Antibody Fv variants against a clostridial DUF559 domain-containing protein

The binder, an antibody Fv, covers a patch of loops flanked by helices and strands on a DUF559 domain-containing protein from Clostridia. The surface is rich in lysine and arginine, with a nonpolar stretch of tyrosine, proline and valine.

Target, possibly one domain of the protein: MDEKKQYIHNKQLVSYAKKLRSQMTDEERKLWYCYLKEYPVRFIRQKVLFKYIADFYCPKAKLVIELDGSQHYEEKEMEYDKERTAFLNSKGIMVLRFTNSSIHNEFRNVCEYIEQTVNKRMENISYKAE

Starting Fv: VH: QVQLVQSGAEVKKPGSSVKVSCKASGGIFSEYFIHWVRQAPGQGLEWMGEIDVEYGETDYNQRFKGRVTITADESTSTAYMELSSLRSEDTAVYYCARTLIDSTYEAFDIWGQGTLVTVSS VL: DIVMTQTPLSLSVTPGQPASISCRSSQSEPFPNFKQEVHWYLQKPGQSPQLLIYETSNRASGVPDRFSGSGSGTDFTLKISRVEAEDVGVYYCMQSFGNRFTFGQGTKLEIK

Predicted structure:
């Protein structure tokens, strides 16, 4: 693996990711500060993964969580979202998407779904490592 | 191969601040979380906080809220911990340690040599 | 906050004999179905801590196979099958739940 090439590419995206962190939406702030920040396994905000920036990423579960409207300057790019999901899936990374409405109106259900998904993914990873 | 080398011992007065450095070598510094852990004389280990070096994002033990500031400088591969409003009970050895960003383990596999900070009037 | 309680706090062992150190976590956590993991460190006299065991049972690189870890739930154990002189020091368990890091009080191991 050429770690130095990957590092240089990721660093360009990291500068952009830092800007996104400082400009989190209300929904991203709610999900982060009310749930993901203190989650038992680490989540990382605006994580650079290959050529993409994920809203939230859990390395142990290989799980990306995306919120609609977190990319409001990219929102007319529905085909980009499909290509992004397919690419991440090909790398063994699962993608969950939630609407901003679900963060506001169904937050408890969102958190329960995330927990169930993380637990399921953790069971598969732990089973394979043993 | 990977090393963390810390700045030298310091003697400080109550009410002042101390800034300890932790220089990394032999690896890719931007891939680290740098943690700070202290150990008062004859006591155990106490986690103070962390920094995600790549993003500059910090998280602190609430016991130190408002008094600890952790920073990192990628250009020099150096992390810093600043502790303000020093008290005599802050006398301790301060360690830096790392985890890798993509690590699933959250274990501190490399530690600095420690920096003794003595707070006395 | 999770509290990690080690027992014993001090241990004196004849060279070549086994040693066992226990670490128990409190149950104060919001995710009851999450599997807890513990890491073990050795701090030899005058040195920084060094990682021995990560994720309960995995030996870190360069750690002799006489060291082993086990446990589940809230109870974790570090075992040394045959204690040697270089094993003296203070042993700490650590948990990393929710990106919070809590150490046990330490167990001092000495040679008789």
């Amino acid at each position: 693996m050429d770690e130095k090439k990957q590092y240089i590419h990721n660093k360009q995206l990291v500068s952009y990711a830092k800007k996104l962190r400082s400009q989190m939406t209300d929904e991203e702030r709610k999900l982060w500060y009310c749930y993901l920040k203190e989650y038992p396994v680490r989540f990382i905000r605006q994580k650079v993964l290959f050529k993409y920036i994920a809203d939230f990423y859990c390395p142990k579960a290989k799980l990306v969580i995306e919120l609609d409207g977190s990319q409001h300057y990219e929102e007319k790019e529905m085909e980009y979202d499909k290509e992004r999901t397919a690419f991440l899936n090909s790398k063994g990374i699962m993608v969950l998407r939630f609407t901003n409405s679900s963060i506001h109106n169904e937050f408890r259900n969102v958190c329960e779904y995330i927990e169930q998904t993380v637990n399921k993914r953790m069971e598969n990873i732990s089973y394979k490592a043993e | 191969q990977v090393q963390l080398v810390q700045s030298g011992a310091e003697v400080k007065k109550p009410g002042s601040s101390v800034k300890v450095s932790c220089k990394a070598s032999g690896g890719i510094f931007s891939e680290y979380f740098i943690h700070w852990v202290r150990q008062a004389p004859g006591q155990g280990l106490e986690w103070m906080g962390e920094i995600d070096v790549e993003y500059g994002e910090t998280d602190y033990n609430q016991r130190f809220k408002g008094r600890v500031t952790i920073t990192a400088d990628e250009s020099t591969s150096t992390a810093y911990m600043e502790l303000s409003s020093l008290r005599s009970e802050d006398t301790a050895v301060y360690y830096c340690a790392r985890t890798l960003i993509d690590s699933t383990y959250e274990a501190f596999d490399i530690w600095g040599q420690g920096t003794l900070v003595t707070v006395s009037s | 906050d999770i509290v990690m309680t080690q027992t014993p706090l001090s241990l004196s062992v004849t060279p070549g004999q086994p040693a066992s150190i226990s670490c128990r976590s409190s149950q104060s956590e919001p995710f009851p179905n999450f599997k807890q993991e513990v890491h073990w460190y050795l701090q030899k006299p005058g040195q920084s801590p060094q990682l021995l065991i990560y994720e309960t049972s995995n030996r870190a690189s360069g750690v002799p196979d006489r060291f082993s870890g086990s446990g589940s739930g809230t109870d974790f154990t570090l075992k040394i099958s045959r204690v040697e002189a270089e094993d003296v020091g203070v042993y700490y368990c650590m948990q990393s739940f929710g990106n919070r890091f809590t150490f046990g009080q330490g167990t001092k191991l000495e040679i008789k």

Binder residues carry H: or L: for the heavy or light chain, and target residues have no prefix. Numbering is sequential along each chain. All structures and binding changes here are computed predictions, not experimental observations.

In the starting model, H:E50 and H:E106 pair with R42, H:E57 with R21 and R45, H:D102 with K47, and L:E55 with K60. L:F31, L:F34 and L:F97 gather around P40. Each variant is built on and compared with the baseline, the best design so far.

1. The model suggests that H:E54W + L:G98S leaves affinity far lower than before. In the baseline, H:E54 rests against V14 and makes a backbone hydrogen bond to K18, while L:G98 bonds with P40, backbone to backbone. The variant cannot be placed reliably. Both swaps add bulk, so crowding at either site is plausible.

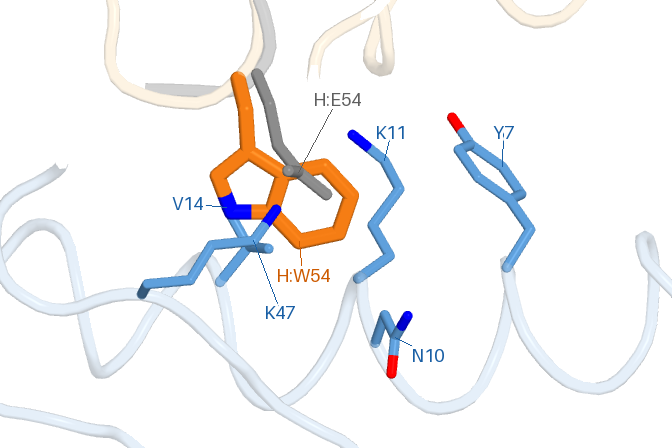
H:E54W overlaid on the baseline pose near Y7, K11, V14 and K47, with the old side chain gray, the new one orange and target residues blue. Dashes in these pictures mark polar contacts in a single prediction; the description keeps to bonds found in a majority of the models.

2. H:F33I + H:T104P is expected to weaken binding. H:F33 originally lies against R42, and H:T104 against K60. With no dependable pose for the variant, contacts cannot show which swap is costly.

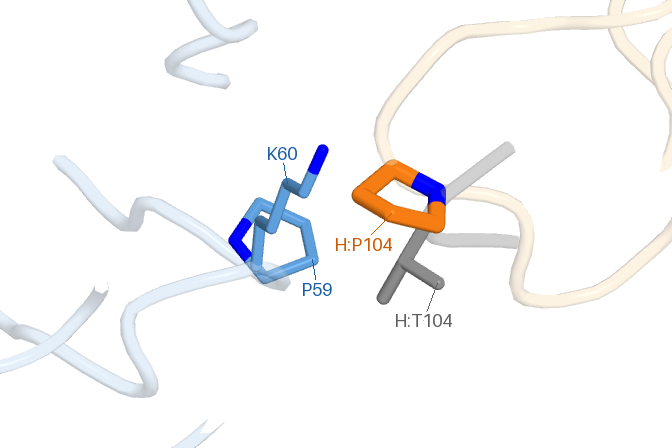
H:T104P overlaid on the baseline pose, beside P59 and K60.

3. Were the binder to take on H:E57L, the predicted result would be a large loss of binding. H:E57, in CDR-H2, forms salt bridges with both R21 and R45. The variant's placement is uncertain, but leucine cannot balance either charge, which probably explains the loss.

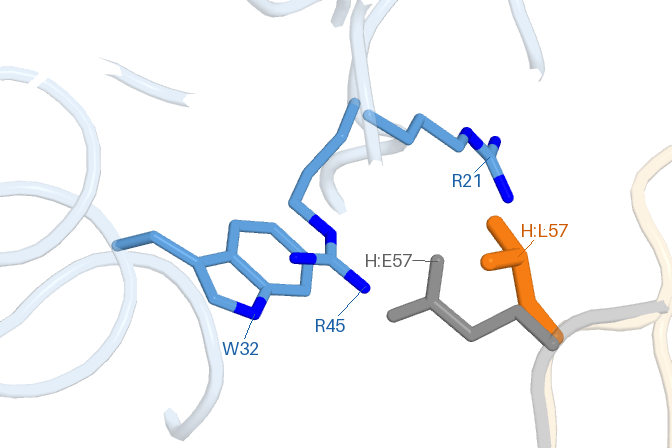
H:E57L overlaid on the baseline pose, with R21, W32 and R45.

4. With H:E57Y + H:E106M, the modelled association seems to deteriorate sharply. The two glutamates pair with R21, R45 and R42, and their neutral replacements yield no trustworthy pose. Lost charge pairing is again the likely cause, though the share due to H:E106M is unknown.

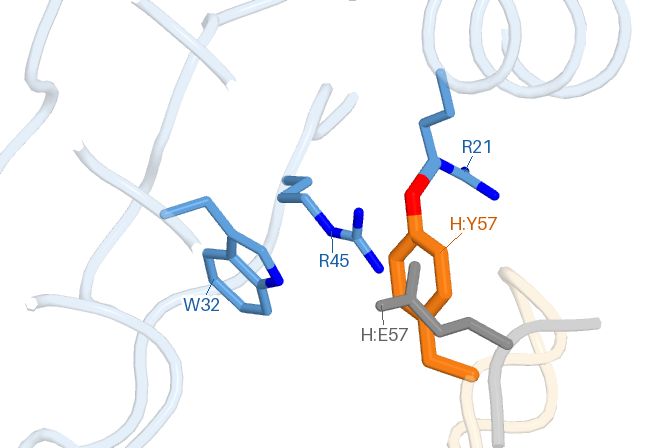
H:E57Y with R21, W32 and R45.

5. The model suggests that H:F33E + L:R100H leaves affinity much lower. The swaps remove a ring lying on R42 and an arginine that pairs with E38 while sitting near the like-charged K37. The new pose is unreliable and the effects cannot be separated, but adding negative charge is apparently no guarantee on this basic surface.

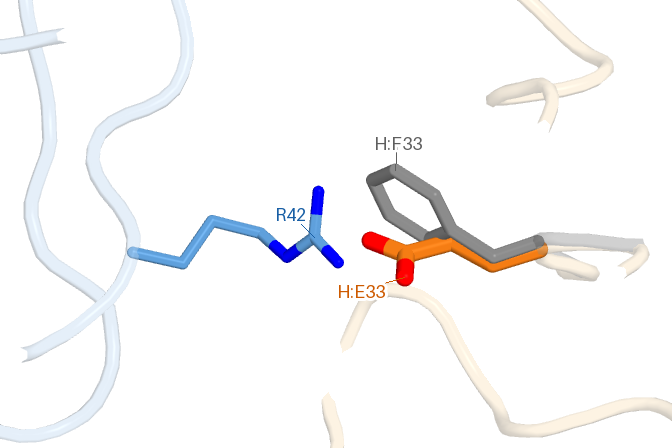
H:F33E overlaid on the baseline pose, next to R42.

6. L:P30R is expected to improve binding greatly. The CDR-L1 proline has no steady target contact, whereas arginine hydrogen-bonds to the C34 backbone and forms a salt bridge with E38. Its reach and charge appear to supply a new anchor. Elsewhere, L:F34 gains contact with Y39 and H:T104 eases away from K60. This variant becomes the baseline.

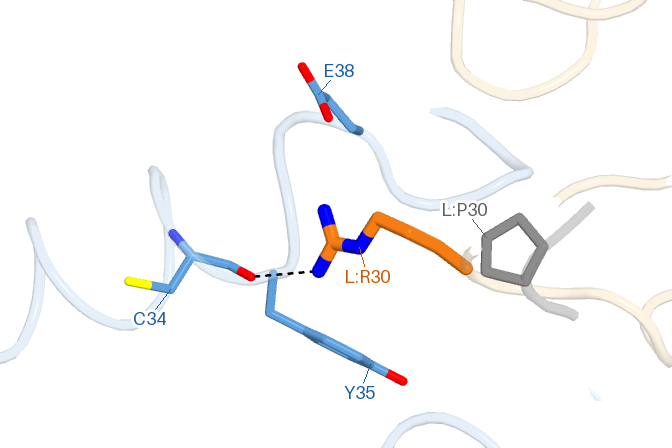
L:P30R with C34, Y35 and E38.

7. Were the binder to adopt H:F33Q + L:F34I, the computed result would be a large loss of binding. H:Q33 only grazes R42, where the ring made firm contact. L:I34 keeps Y39 and P40 but trades V41 and M122 for E115. The L:E55 bridge to K60 also disappears, although L:R100 gains one with E38. Poorer packing at either swapped position could be responsible.

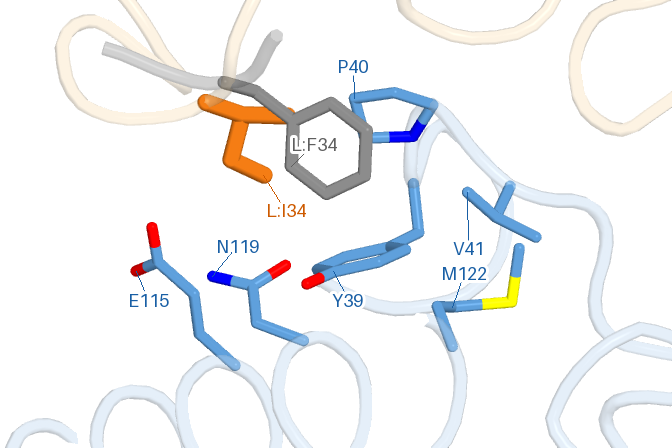
L:F34I among Y39, P40, V41, E115 and M122.

8. With H:T104P alone, the predicted association seems to hold. The CDR-H3 threonine only brushes K60, and proline rests on Y127 instead. This tolerance points toward H:F33I as the liability in variant 2, though that had a different baseline. The swap is not kept.

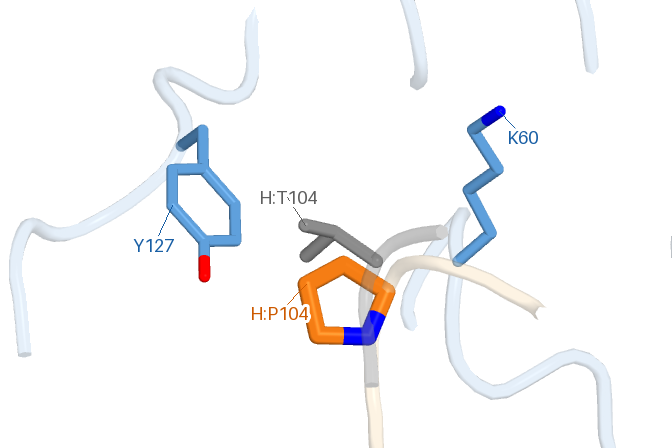
H:T104P with K60 and Y127.

9. The model suggests that L:F34R leaves affinity lower than before. Phenylalanine nestles against Y39, P40, V41 and M122. Arginine retains P40, hydrogen-bonds to Y39 and N119, and pairs with E115, while H:Y55 loses V14. The added polar bonds presumably fail to repay the lost nonpolar packing and the cost of stripping water from a charge.

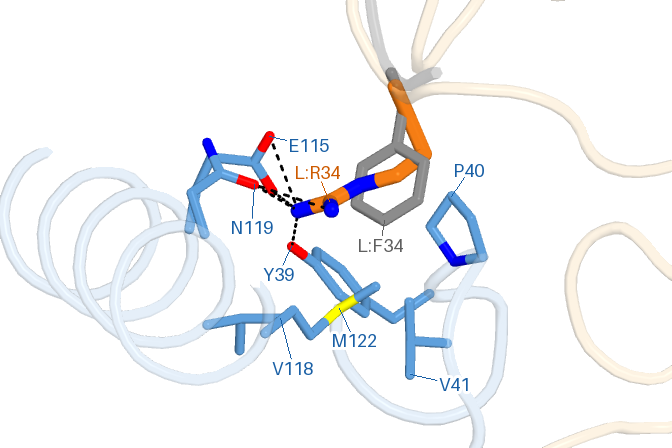
L:F34R among Y39, P40, V41, E115, N119 and M122.

10. H:E54M + L:S96F is expected to improve binding. H:M54 keeps the V14 contact but gives up the salt bridge that glutamate makes with K47 in this baseline. In CDR-L3, a serine that hardly reaches P40 becomes a ring lying against V41 and R42. H:I101 and H:T104 settle onto I44 and K60, while a few other contacts lapse. Added packing plausibly drives the gain, though neither swap is tested alone. Both enter the baseline.

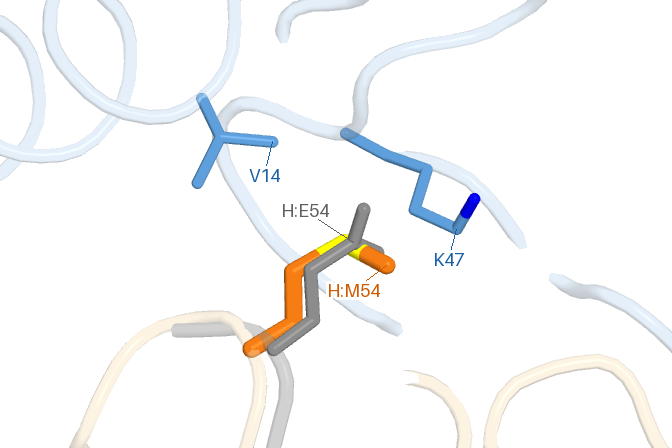
H:E54M with V14 and K47.

11. Were the binder to take on L:F31L, the predicted result would be a steep loss of binding. The CDR-L1 ring spans Y35, Y39 and P40, whereas leucine touches E115 in a shifted pose. The heavy chain picks up some contacts near V14 but loses the H:Y55 bond to the V48 backbone and the H:E57 bridge to R21. The ring seems to position the whole Fv in a way a smaller hydrophobic group cannot.

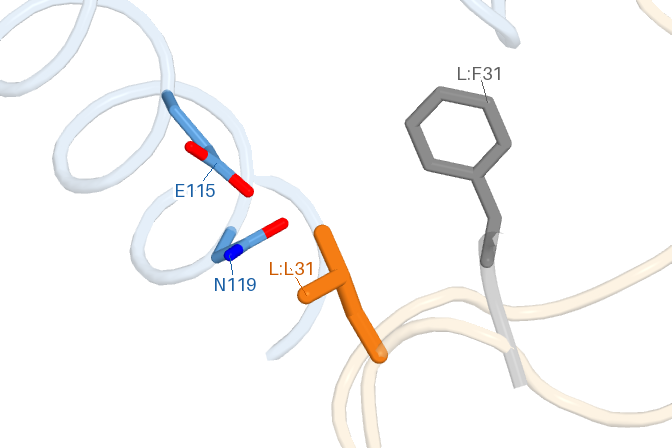
L:F31L with E115 and N119, the old binder overlaid on the new pose.

12. With H:M54D, the computed association seems to hold. Aspartate keeps the V14 contact and adds a salt bridge with K11 and a backbone hydrogen bond to K18, while H:I101 leaves I44. Methionine thus looks dispensable, hinting that L:S96F matters more in variant 10. The baseline keeps H:M54.

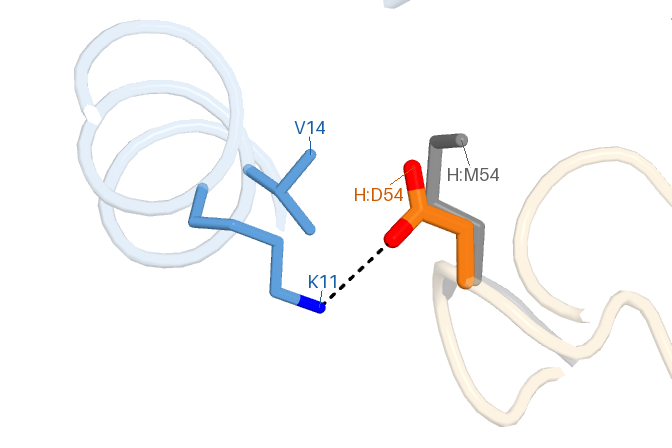
H:M54D with K11 and V14.

13. The model suggests that H:F33Q leaves affinity about where it was. In CDR-H1, a hydrogen bond to R42 replaces ring packing on that residue, and H:I101 loses I44. This casts suspicion on L:F34I in variant 7, although glutamate engages R42 less well in that earlier background. The baseline is unchanged.

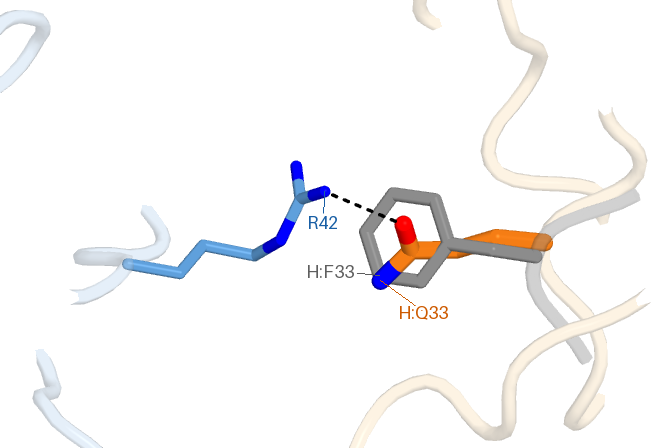
H:F33Q beside R42.

14. L:G98H is expected to weaken binding severely. Histidine preserves the backbone hydrogen bond with P40 and adds packing there, but L:R30 loses its bridge to E38. The local contacts do not explain so large a drop. A side chain may strain this part of CDR-L3, which would also fit variant 1.

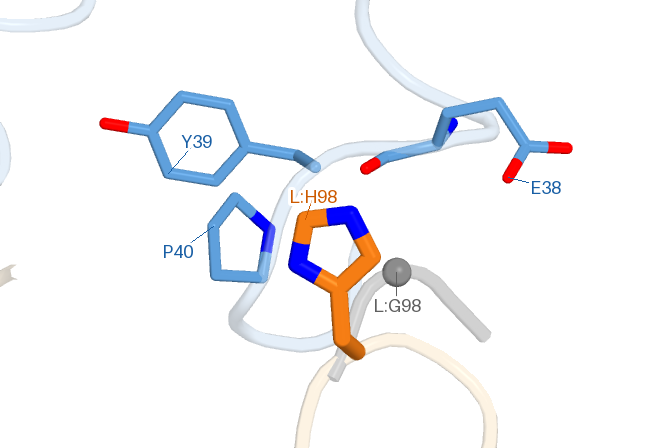
L:G98H with E38, Y39 and P40.

15. Were the binder to adopt L:F96Y, the modelled result would be essentially no change in binding. Both rings lie against V41 and R42, and the hydroxyl appears to add little. L:F96 stays.

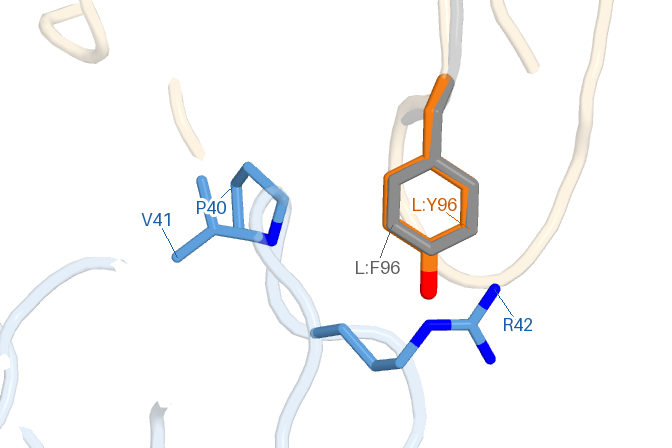
L:F96Y with P40, V41 and R42.

16. With L:F31E, the predicted association seems to deteriorate greatly. The packing against Y35, Y39 and P40 vanishes, and glutamate finds no lasting partner. Neighbouring L:R30 also loses both C34 and E38, suggesting that the arginine anchor depends on the ring beside it.

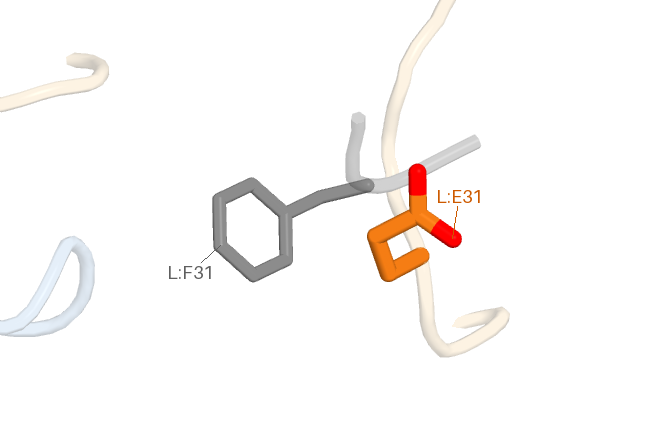
L:F31E, the old binder overlaid on the new pose, with no target residue near enough to draw.

The best design overall is variant 10, carrying H:E54M + L:P30R + L:S96F. It is predicted to bind far better than the start, and its interface is modelled with confidence.

Final Fv: VH: QVQLVQSGAEVKKPGSSVKVSCKASGGIFSEYFIHWVRQAPGQGLEWMGEIDVMYGETDYNQRFKGRVTITADESTSTAYMELSSLRSEDTAVYYCARTLIDSTYEAFDIWGQGTLVTVSS VL: DIVMTQTPLSLSVTPGQPASISCRSSQSERFPNFKQEVHWYLQKPGQSPQLLIYETSNRASGVPDRFSGSGSGTDFTLKISRVEAEDVGVYYCMQFFGNRFTFGQGTKLEIK

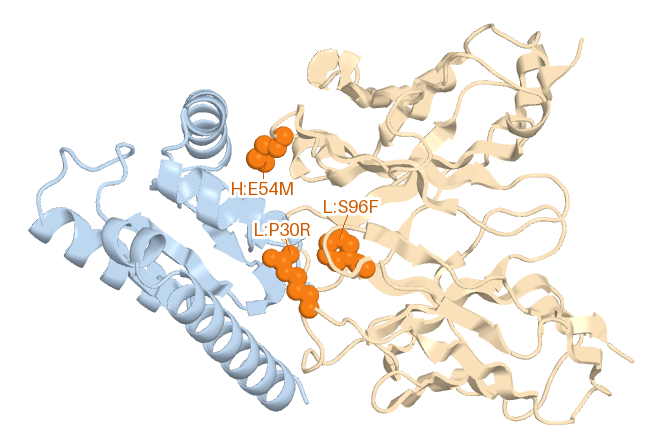
The final complex, with the target pale blue, the binder pale orange and side chains that differ from the start as orange spheres.

Against this target, the predictions favor aromatic packing around Y39, P40 and V41. That means phenylalanine at L:31 and L:34, with phenylalanine or tyrosine at L:96. They also favor arginine at L:30, reaching C34 and E38, and glycine at L:98 against the P40 backbone.

Across the basic surface, they favor well-placed acids, most clearly H:E57 between R21 and R45. The final model also keeps H:E50 and H:E106 on R42, H:D102 on K47, L:E55 on K60 and H:Y55 on the V48 backbone, though none is tested alone. There is more latitude at H:54 (methionine or aspartate), H:33 (phenylalanine or glutamine) and H:104 (threonine or proline).

The predictions argue against neutralizing H:E57, enlarging L:G98, or replacing the rings at L:31 and L:34 with aliphatic or charged side chains, even when the replacement brings extra polar bonds.